User: The target is an excinuclease ATPase subunit from Gammaproteobacteria: MNKLSLATAAALLAASAMQPALARDDKHLLPIQDVLDSADAQGKLGDDVKLHFSTQPQPAIAKTLGGDSSNAKTNAANKSDEEACRWAMLTALMKLQAKARTLGADAVVDIKSNYRNVPFESATEYECHAGAIMAGVSLRATYAKLK

The starting antibody Fv, numbered sequentially along each chain, is: VH: DVQLQESGPSLVKPSQTLSLTCSVTGDSLSADILSWIRKFPGNRLEYMGYVELTGEKYYNPSLKSRISITRDTSKNQYYLDLNSVTTEDTATYYCANLFDAYWGQGTLVTVSA VL: DIVLTQSPATLSVTPGNSVSLSCRASQSVGDALHWYQQKSHESPRLLIKAANERASGIPSRFSGSGSGTDFTLSINSVETEDFGMYFCQQLQTSPYTFGGGTKLEIK

Predicted structure:
């Protein structure tokens, strides 16, 4: 395949450098529920820390305990992009729950994707980026104690 | 600002199990996937395997059933166990996150009677 | 296993000159190839990821090119701190094998 799309992309990113073609970094918007319902999630996401995604109905909050980011990467070799992305999202959520427990939070609220500091808010989907070597998910969220 | 540090014995007798620990400090995000790599005398590098925070694992078939890579997320530690070692397992052992380019300093393990 | 063949085994250069190091894969690895520098008694240092993307903090005199089976690391105007071993690694297919290395030494 010619590199026309890469040269055109460089021109469309006029504020960007004159960089040549970059490694594959395909953007995917994938269902959050596929991660939560996956067999791979069994036993890895606890019920003790509730997860509430941005634009979903948020619970009544007694106290916020701060914001955070959770960035996760997973091996993409020998996996479809969708499978690698599910593992990366699972990892990002596990990290949020682990940190919530250390803070005494019982929920992680307002969860949204935030890849390279570009937010994506959705009640049903998360943003993942997959290449040949790895897939990655970046989340932002707030820790809270619920009423 | 993630740091990786290998620790464990520098001398192991043949037929024993080589056990190493990789301690991760700083930003825990860089420890999502942890690899073990070793460098033999003569500058040959061998990829040994990985474990992810989710529990997904891969082991190089060249190590057969001798290798185990595990983690303890409460301690931010990752472990390498290599069973039934011989003098051919003498190498410098590294833990690394290959996605974010963090490598430990390496630890030389000599297998000798 | 995918075999990575690096050439030359040793490359002698006068500081200020430019060099190119080769890595050839026994089958296609797409762009899933890293380049490392390793100096004596140090850990490997990632220079180039995914064939052509410089790692954070790596000077612009280092660049990578190629895809599929043929890859090149270029160092423009070699500096004295650049001498040491250089390794390629493929991450397309497990096990993630390494090349045998190229030693860059002062002429």
């Amino acid at each position: 395949m010619n590199k026309l799309s890469l040269a055109t992309a460089a021109a469309l990113l006029a504020a960007s450098a004159m960089q040549p073609a970059l490694a594959r970094d395909d953007k995917h918007l994938l269902p959050i529920q596929d991660v939560l319902d996956s067999a791979d999630a069994q036993g890895k996401l606890g019920d003790d820390v509730k997860l509430h995604f941005s634009t979903q109905p948020q619970p009544a909050i007694a106290k916020t305990l701060g914001g955070d980011s959770s960035n996760a990467k997973t091996n993409a070799a020998n996996k479809s992009d969708e499978e690698a992305c599910r593992w990366a999202m699972l990892t990002a959520l596990m990290k949020l729950q682990a940190k919530a427990r250390t803070l005494g939070a019982d929920a992680v609220v307002d969860i949204k994707s935030n890849y390279r500091n570009v937010p994506f808010e959705s009640a049903t989907e998360y943003e993942c980026h997959a290449g040949a070597i790895m897939a990655g998910v970046s989340l932002r969220a707030t820790y809270a104690k619920l009423k | 600002d993630v740091q990786l540090q290998e620790s464990g014995p520098s001398l192991v007798k043949p037929s024993q199990t080589l056990s190493l620990t990789c301690s991760v400090t700083g930003d825990s995000l860089s420890a999502d996937i942890l690899s073990w790599i070793r460098k033999f005398p003569g500058n040959r590098l061998e990829y040994m395997g990985y474990v992810e925070l989710t529990g997904e694992k891969y082991y190089n078939p060249s190590l057969k059933s001798r290798i185990s890579i595990t983690r303890d997320t409460s301690k931010n530690q990752y472990y390498l166990d290599l069973n039934s070692v011989t003098t051919e397992d003498t190498a410098t052992y590294y833990c690394a996150n290959l996605f974010d380019a963090y490598w430990g300093q390496g630890t030389l393990v000599t297998v000798s009677a | 296993d995918i075999v990575l063949t690096q050439s030359p085994a040793t490359l002698s250069v006068t500081p200020g000159n430019s060099v190119s190091l080769s890595c050839r894969a026994s089958q296609s690895v797409g762009d899933a190839l890293h380049w490392y520098q390793q100096k004596s008694h140090e850990s490997p240092r990632l220079l180039i990821k995914a064939a052509n993307e410089r790692a954070s903090g790596i000077p612009s005199r280092f660049s990578g090119s190629g895809s599929g089976t043929d890859f090149t690391l270029s160092i423009n105007s070699v500096e004295t701190e650049d001498f040491g071993m250089y390794f390629c690694q493929q991450l397309q297919t497990s096990p993630y094998t390494f090349g045998g290395g190229t030693k860059l030494e002062i002429k």

Expert: All structures and shifts in binding described here come from a computer model, with nothing measured.

User: What happens on changing heavy leucine 29 to serine and heavy leucine 53 to threonine?

Expert: This variant is predicted to bind more weakly. In CDR-H1, heavy Leu29 hydrogen bonds through its backbone to target Lys95, which Ser29 only grazes. In CDR-H2, heavy Leu53 rests against target Thr91 and Lys95, while the shorter Thr53 reaches only Thr91. Heavy Glu52 also loses its bond to the backbone of target Asn75. A looser hold on the helix carrying Lys95 may be the cost, though either change could be responsible.

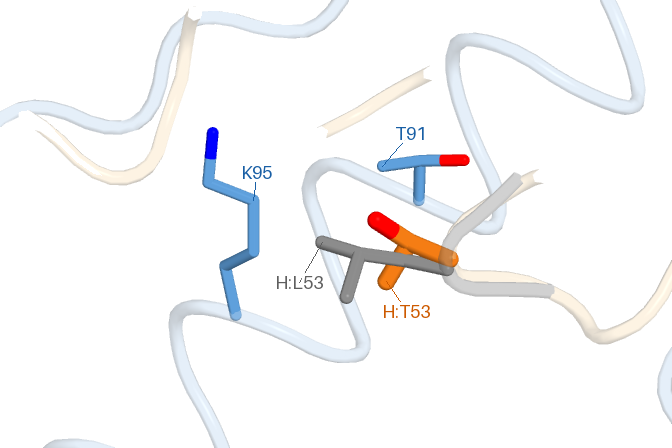
Heavy leucine 53 to threonine, with the old side chain in gray, the new one in orange, and target Thr91 and Lys95 in blue. The close-ups each come from a single predicted structure, whose polar contacts are dashed; the description keeps to bonds found in a majority of the models.

User: What about light leucine 91 to proline?

Expert: It is predicted to strengthen binding, and the variant becomes the template for further changes. In CDR-L3, proline sits against target Ile133 just as leucine does, while heavy Thr54 gains a backbone hydrogen bond to target Lys44. Proline's ring may steady the loop, but the local contacts do not explain the gain.

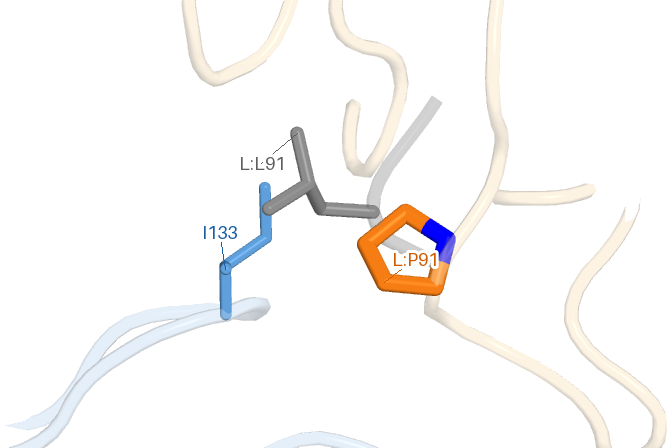
Light leucine 91 to proline, beside target Ile133.

User: And heavy isoleucine 33 to proline with heavy threonine 54 to leucine?

Expert: The pair is predicted to weaken binding greatly. Heavy position 33, in CDR-H1, hardly meets the target with either residue. Heavy Thr54, in CDR-H2, nestles against the target's helical residues Trp87, Leu90, Thr91 and Met94. Leu54 stays on that patch but loses the Thr91 contact and the backbone bond to target Lys44. Leucine may be too bulky, or proline may distort CDR-H1; this variant cannot separate the two.

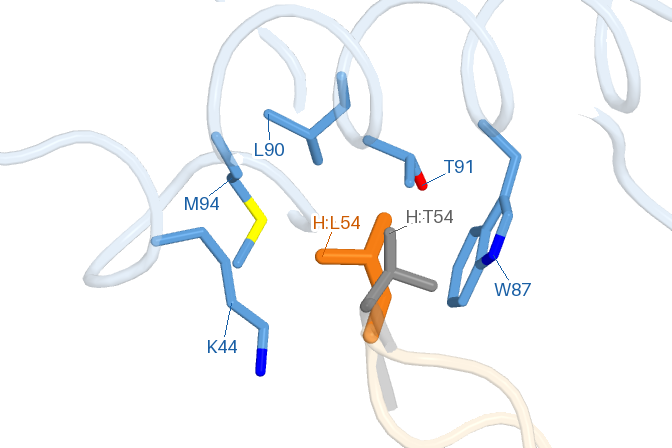
Heavy threonine 54 to leucine, among target Lys44, Trp87, Leu90, Thr91 and Met94.

User: How does heavy threonine 54 to lysine fare?

Expert: It is predicted to bind much more weakly. The model finds no reliable placement for this variant, so its contacts are unknown. The patch around heavy Thr54 is largely nonpolar and borders target Lys44, which plausibly makes it a poor home for a long, positive side chain.

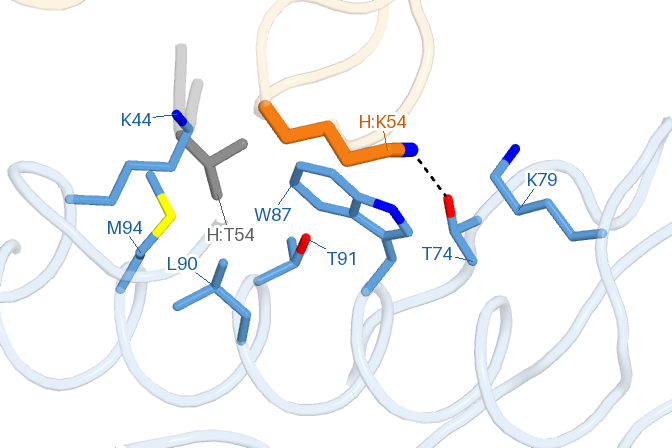
Heavy threonine 54 to lysine, with target residues including Lys44, Trp87, Leu90, Thr91 and Met94.

User: What does light serine 94 to histidine do?

Expert: This variant is predicted to bind much more tightly and becomes the template, retaining light Pro91. Light Ser94, in CDR-L3, only brushes target Asn78. His94 hydrogen bonds to target Asn75, lies against Ala77 and forms a backbone hydrogen bond with Asn78. Its ring offers both reach and polar nitrogens, which seem to suit this asparagine-rich stretch. That apparently outweighs losing the bond from heavy Glu52 to target Thr74 and the packing of light Tyr96 against target Ala77.

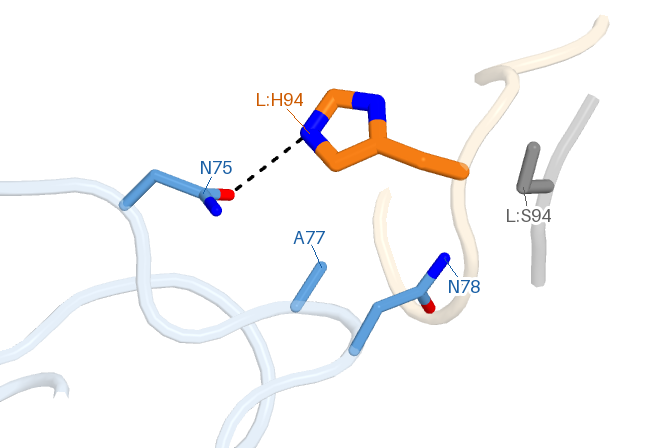
Light serine 94 to histidine near target Asn75, Ala77 and Asn78, with the old binder laid onto the new pose.

User: What about heavy glutamate 56 to leucine?

Expert: The change is predicted to weaken binding. Heavy Glu56, in CDR-H2, forms a salt bridge with target Lys79 and leans on Trp87. Leucine keeps the tryptophan contact but cannot pair with the charge, which is the likely cost. Hydrogen bonds also shift: heavy Tyr50 loses its bond to target Asn75, light Tyr96 gains one there, and heavy Glu52 regains its bond to target Thr74.

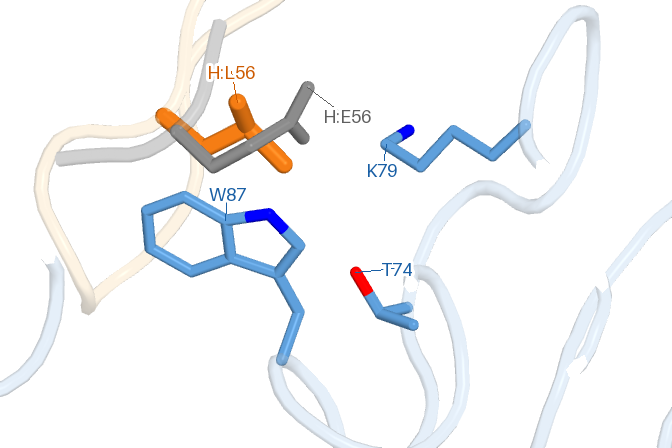
Heavy glutamate 56 to leucine, beside target Thr74, Lys79 and Trp87.

User: And heavy glutamate 52 to arginine with heavy threonine 54 to proline?

Expert: Together they are predicted to weaken binding sharply, and the antibody adopts a different pose. In the template, heavy Glu52 lies against target Thr74 and bonds to the backbone of Asn75. Arg52 instead forms a salt bridge with target Asp68, close to the like charge of target Lys99. Heavy Pro54 has no consistent contact, giving up threonine's place on the helix. The charge reversal, the constrained backbone or both may dislodge CDR-H2.

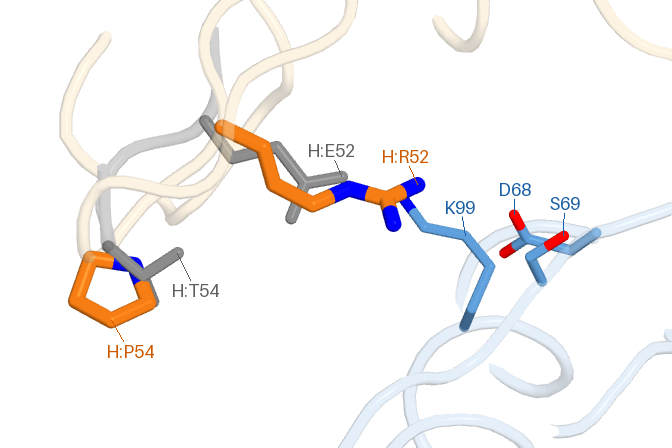
Heavy threonine 54 to proline and glutamate 52 to arginine, with target Asp68, Ser69 and Lys99 and the old binder laid onto the new pose.

User: What comes of heavy leucine 29 to arginine plus heavy phenylalanine 99 to lysine?

Expert: This variant is predicted to bind far more weakly, with no trustworthy bound arrangement. Heavy Leu29 only skims target Lys95 in the template, whereas heavy Phe99, in CDR-H3, covers target Lys73, Thr74, Asn75 and Met134. Both changes bring positive charge near target lysines, so repulsion is plausible, but neither can be singled out.

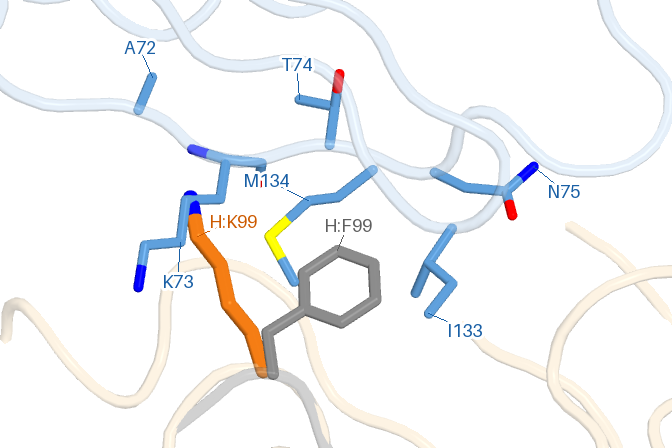
Heavy phenylalanine 99 to lysine near target Lys73, Thr74, Asn75 and Met134, with the variant laid onto the earlier design's pose.

User: And heavy phenylalanine 99 to arginine alone?

Expert: That is predicted to weaken binding greatly. The model cannot place the antibody with confidence, and here heavy position 99 alone is responsible. Phenylalanine supplies a nonpolar surface against the target's strands, where arginine would probably have to bury a charge near target Lys73.

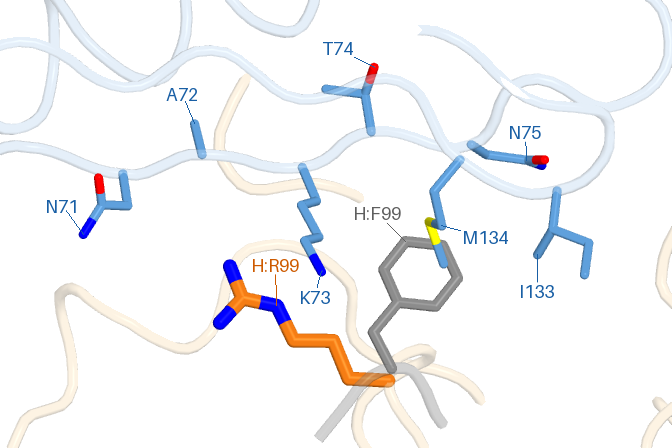
Heavy phenylalanine 99 to arginine, with target residues including Lys73, Thr74, Asn75, Ile133 and Met134.

User: How about heavy threonine 54 to asparagine?

Expert: The variant is predicted to bind more weakly. Heavy Asn54 still touches target Trp87, Leu90 and Thr91, and adds hydrogen bonds to Thr91 and the Trp87 backbone. Heavy Glu52 also regains its bond to target Thr74. However, threonine's contact with target Met94 disappears. The new bonds may not repay the cost of stripping water from an amide, while compact threonine, with its methyl group, seems a closer fit.

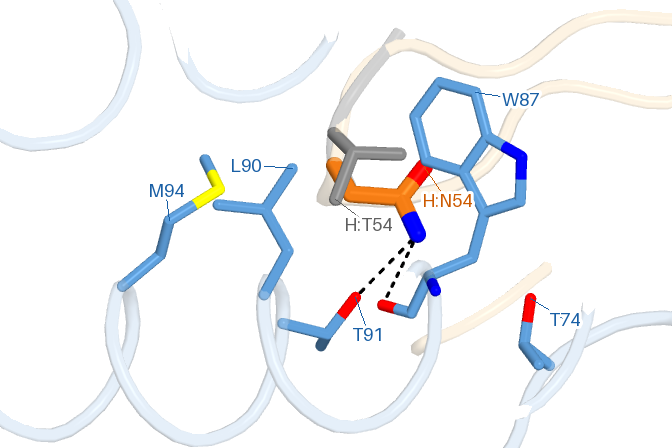
Heavy threonine 54 to asparagine, among target Thr74, Trp87, Leu90, Thr91 and Met94.

User: What happens with heavy aspartate 32 to tryptophan and heavy phenylalanine 99 to tyrosine?

Expert: The combination is predicted to bind much more weakly. Heavy Asp32, in CDR-H1, bonds to the backbone of target Lys73 and forms a salt bridge with Lys95. Trp32 trades those for packing against target Lys73 and Thr74. Heavy Tyr99 hydrogen bonds to target Asn75 and touches Ile133 and Met134, but leaves Lys73 and Thr74. Elsewhere, heavy Leu53 loses target Thr91, and heavy Glu52 regains its bond to target Thr74. The missing salt bridge is a reasonable suspect, though the changes are not tested separately.

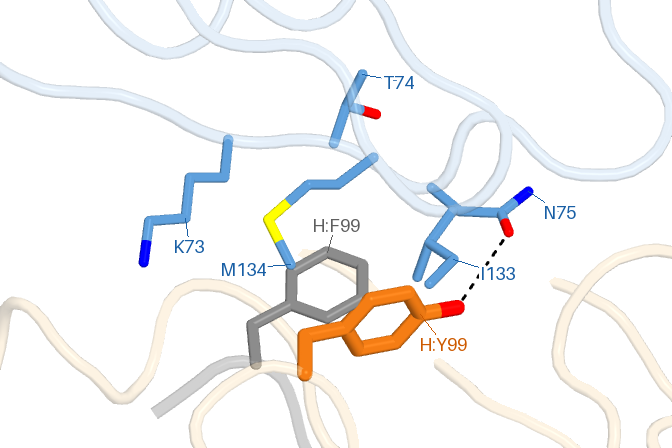
Heavy phenylalanine 99 to tyrosine, beside target Lys73, Thr74, Asn75, Ile133 and Met134.

User: What about heavy tyrosine 50 to arginine?

Expert: It is predicted to weaken binding severely. Heavy Tyr50, in CDR-H2, both presses against target Asn75 and hydrogen bonds to it. With arginine, no dependable pose emerges. A flexible, charged side chain probably cannot stand in for the rigid ring and its well-placed hydroxyl.

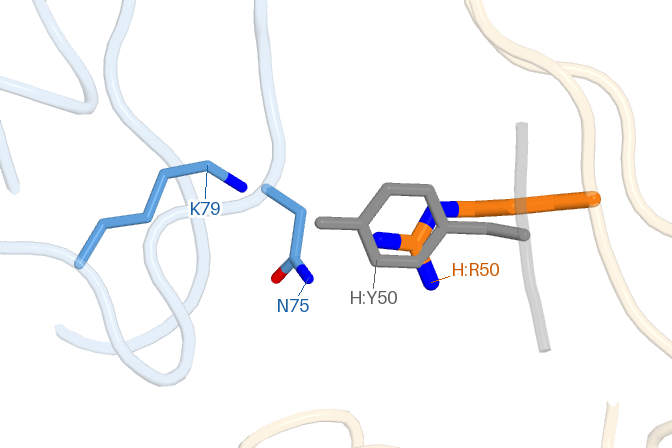
Heavy tyrosine 50 to arginine, near target Asn75 and Lys79.

User: And light tyrosine 96 to threonine?

Expert: This variant is predicted to bind more weakly. Light Tyr96, in CDR-L3, makes only glancing contact with target Asn75, Ala77 and Ile133, and Thr96 makes none that persists. Such faint contacts explain little, though the ring may fill space or support neighbouring binder residues.

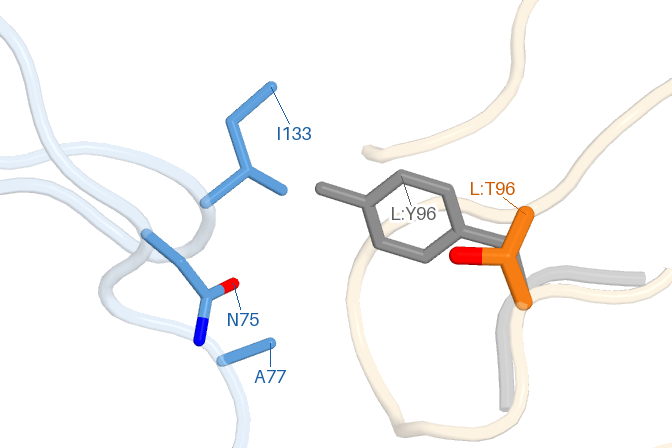
Light tyrosine 96 to threonine, near target Asn75, Ala77 and Ile133.

User: How do heavy phenylalanine 99 to leucine and light glutamine 92 to arginine fare?

Expert: They are predicted to strengthen binding, and both join the template. Heavy Leu99 keeps phenylalanine's contacts with target Lys73, Thr74 and Met134 while letting go of Asn75, suggesting that an aromatic ring is not essential. Light Arg92, in CDR-L3, only brushes target Ala77, Asn78 and Ala132, as glutamine does. Heavy Asp32 gains contact with target Thr91. The fit may be subtly closer, but neither change can take the credit alone.

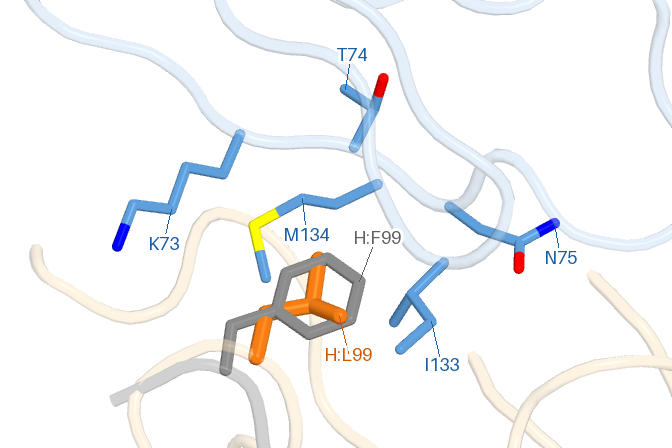
Heavy phenylalanine 99 to leucine, beside target Lys73, Thr74, Asn75, Ile133 and Met134.

User: Which design comes out best overall?

Expert: It combines light leucine 91 to proline, light glutamine 92 to arginine, light serine 94 to histidine and heavy phenylalanine 99 to leucine. It is predicted to bind much more tightly than the starting antibody, and its interface is modelled with confidence.

Its sequence is: VH: DVQLQESGPSLVKPSQTLSLTCSVTGDSLSADILSWIRKFPGNRLEYMGYVELTGEKYYNPSLKSRISITRDTSKNQYYLDLNSVTTEDTATYYCANLLDAYWGQGTLVTVSA VL: DIVLTQSPATLSVTPGNSVSLSCRASQSVGDALHWYQQKSHESPRLLIKAANERASGIPSRFSGSGSGTDFTLSINSVETEDFGMYFCQQPRTHPYTFGGGTKLEIK

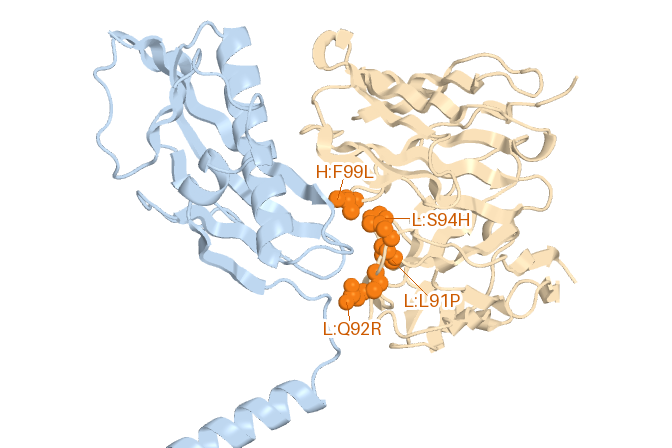
The whole final complex, with the target in pale blue, the binder in pale orange and the side chains that differ from the start as orange spheres.

User: So what does this target want from a binder?

Expert: The predictions favor acidic side chains facing the target's lysines: heavy Asp32 with target Lys95, heavy Glu56 with target Lys79, and heavy Asp100 with target Lys73. Around target Asn75 they favor hydrogen bonding partners, namely heavy Tyr50, heavy Glu52 and light His94, whose introduction gives the largest predicted gain.

For packing, they favor a nonpolar residue such as leucine or phenylalanine at heavy 99 against the target's strands, with heavy Leu53 and compact heavy Thr54 against its helix. On the light chain, they favor Pro91 beside target Ile133 and keeping Tyr96.

They disfavor positive charge at heavy 50, 54 and 99, and possibly at heavy 52, as well as trading salt bridges for hydrophobic contact. Every variant that replaces heavy Thr54 is predicted to bind more weakly, even one that adds hydrogen bonds, so fit there appears to matter more than extra bonds.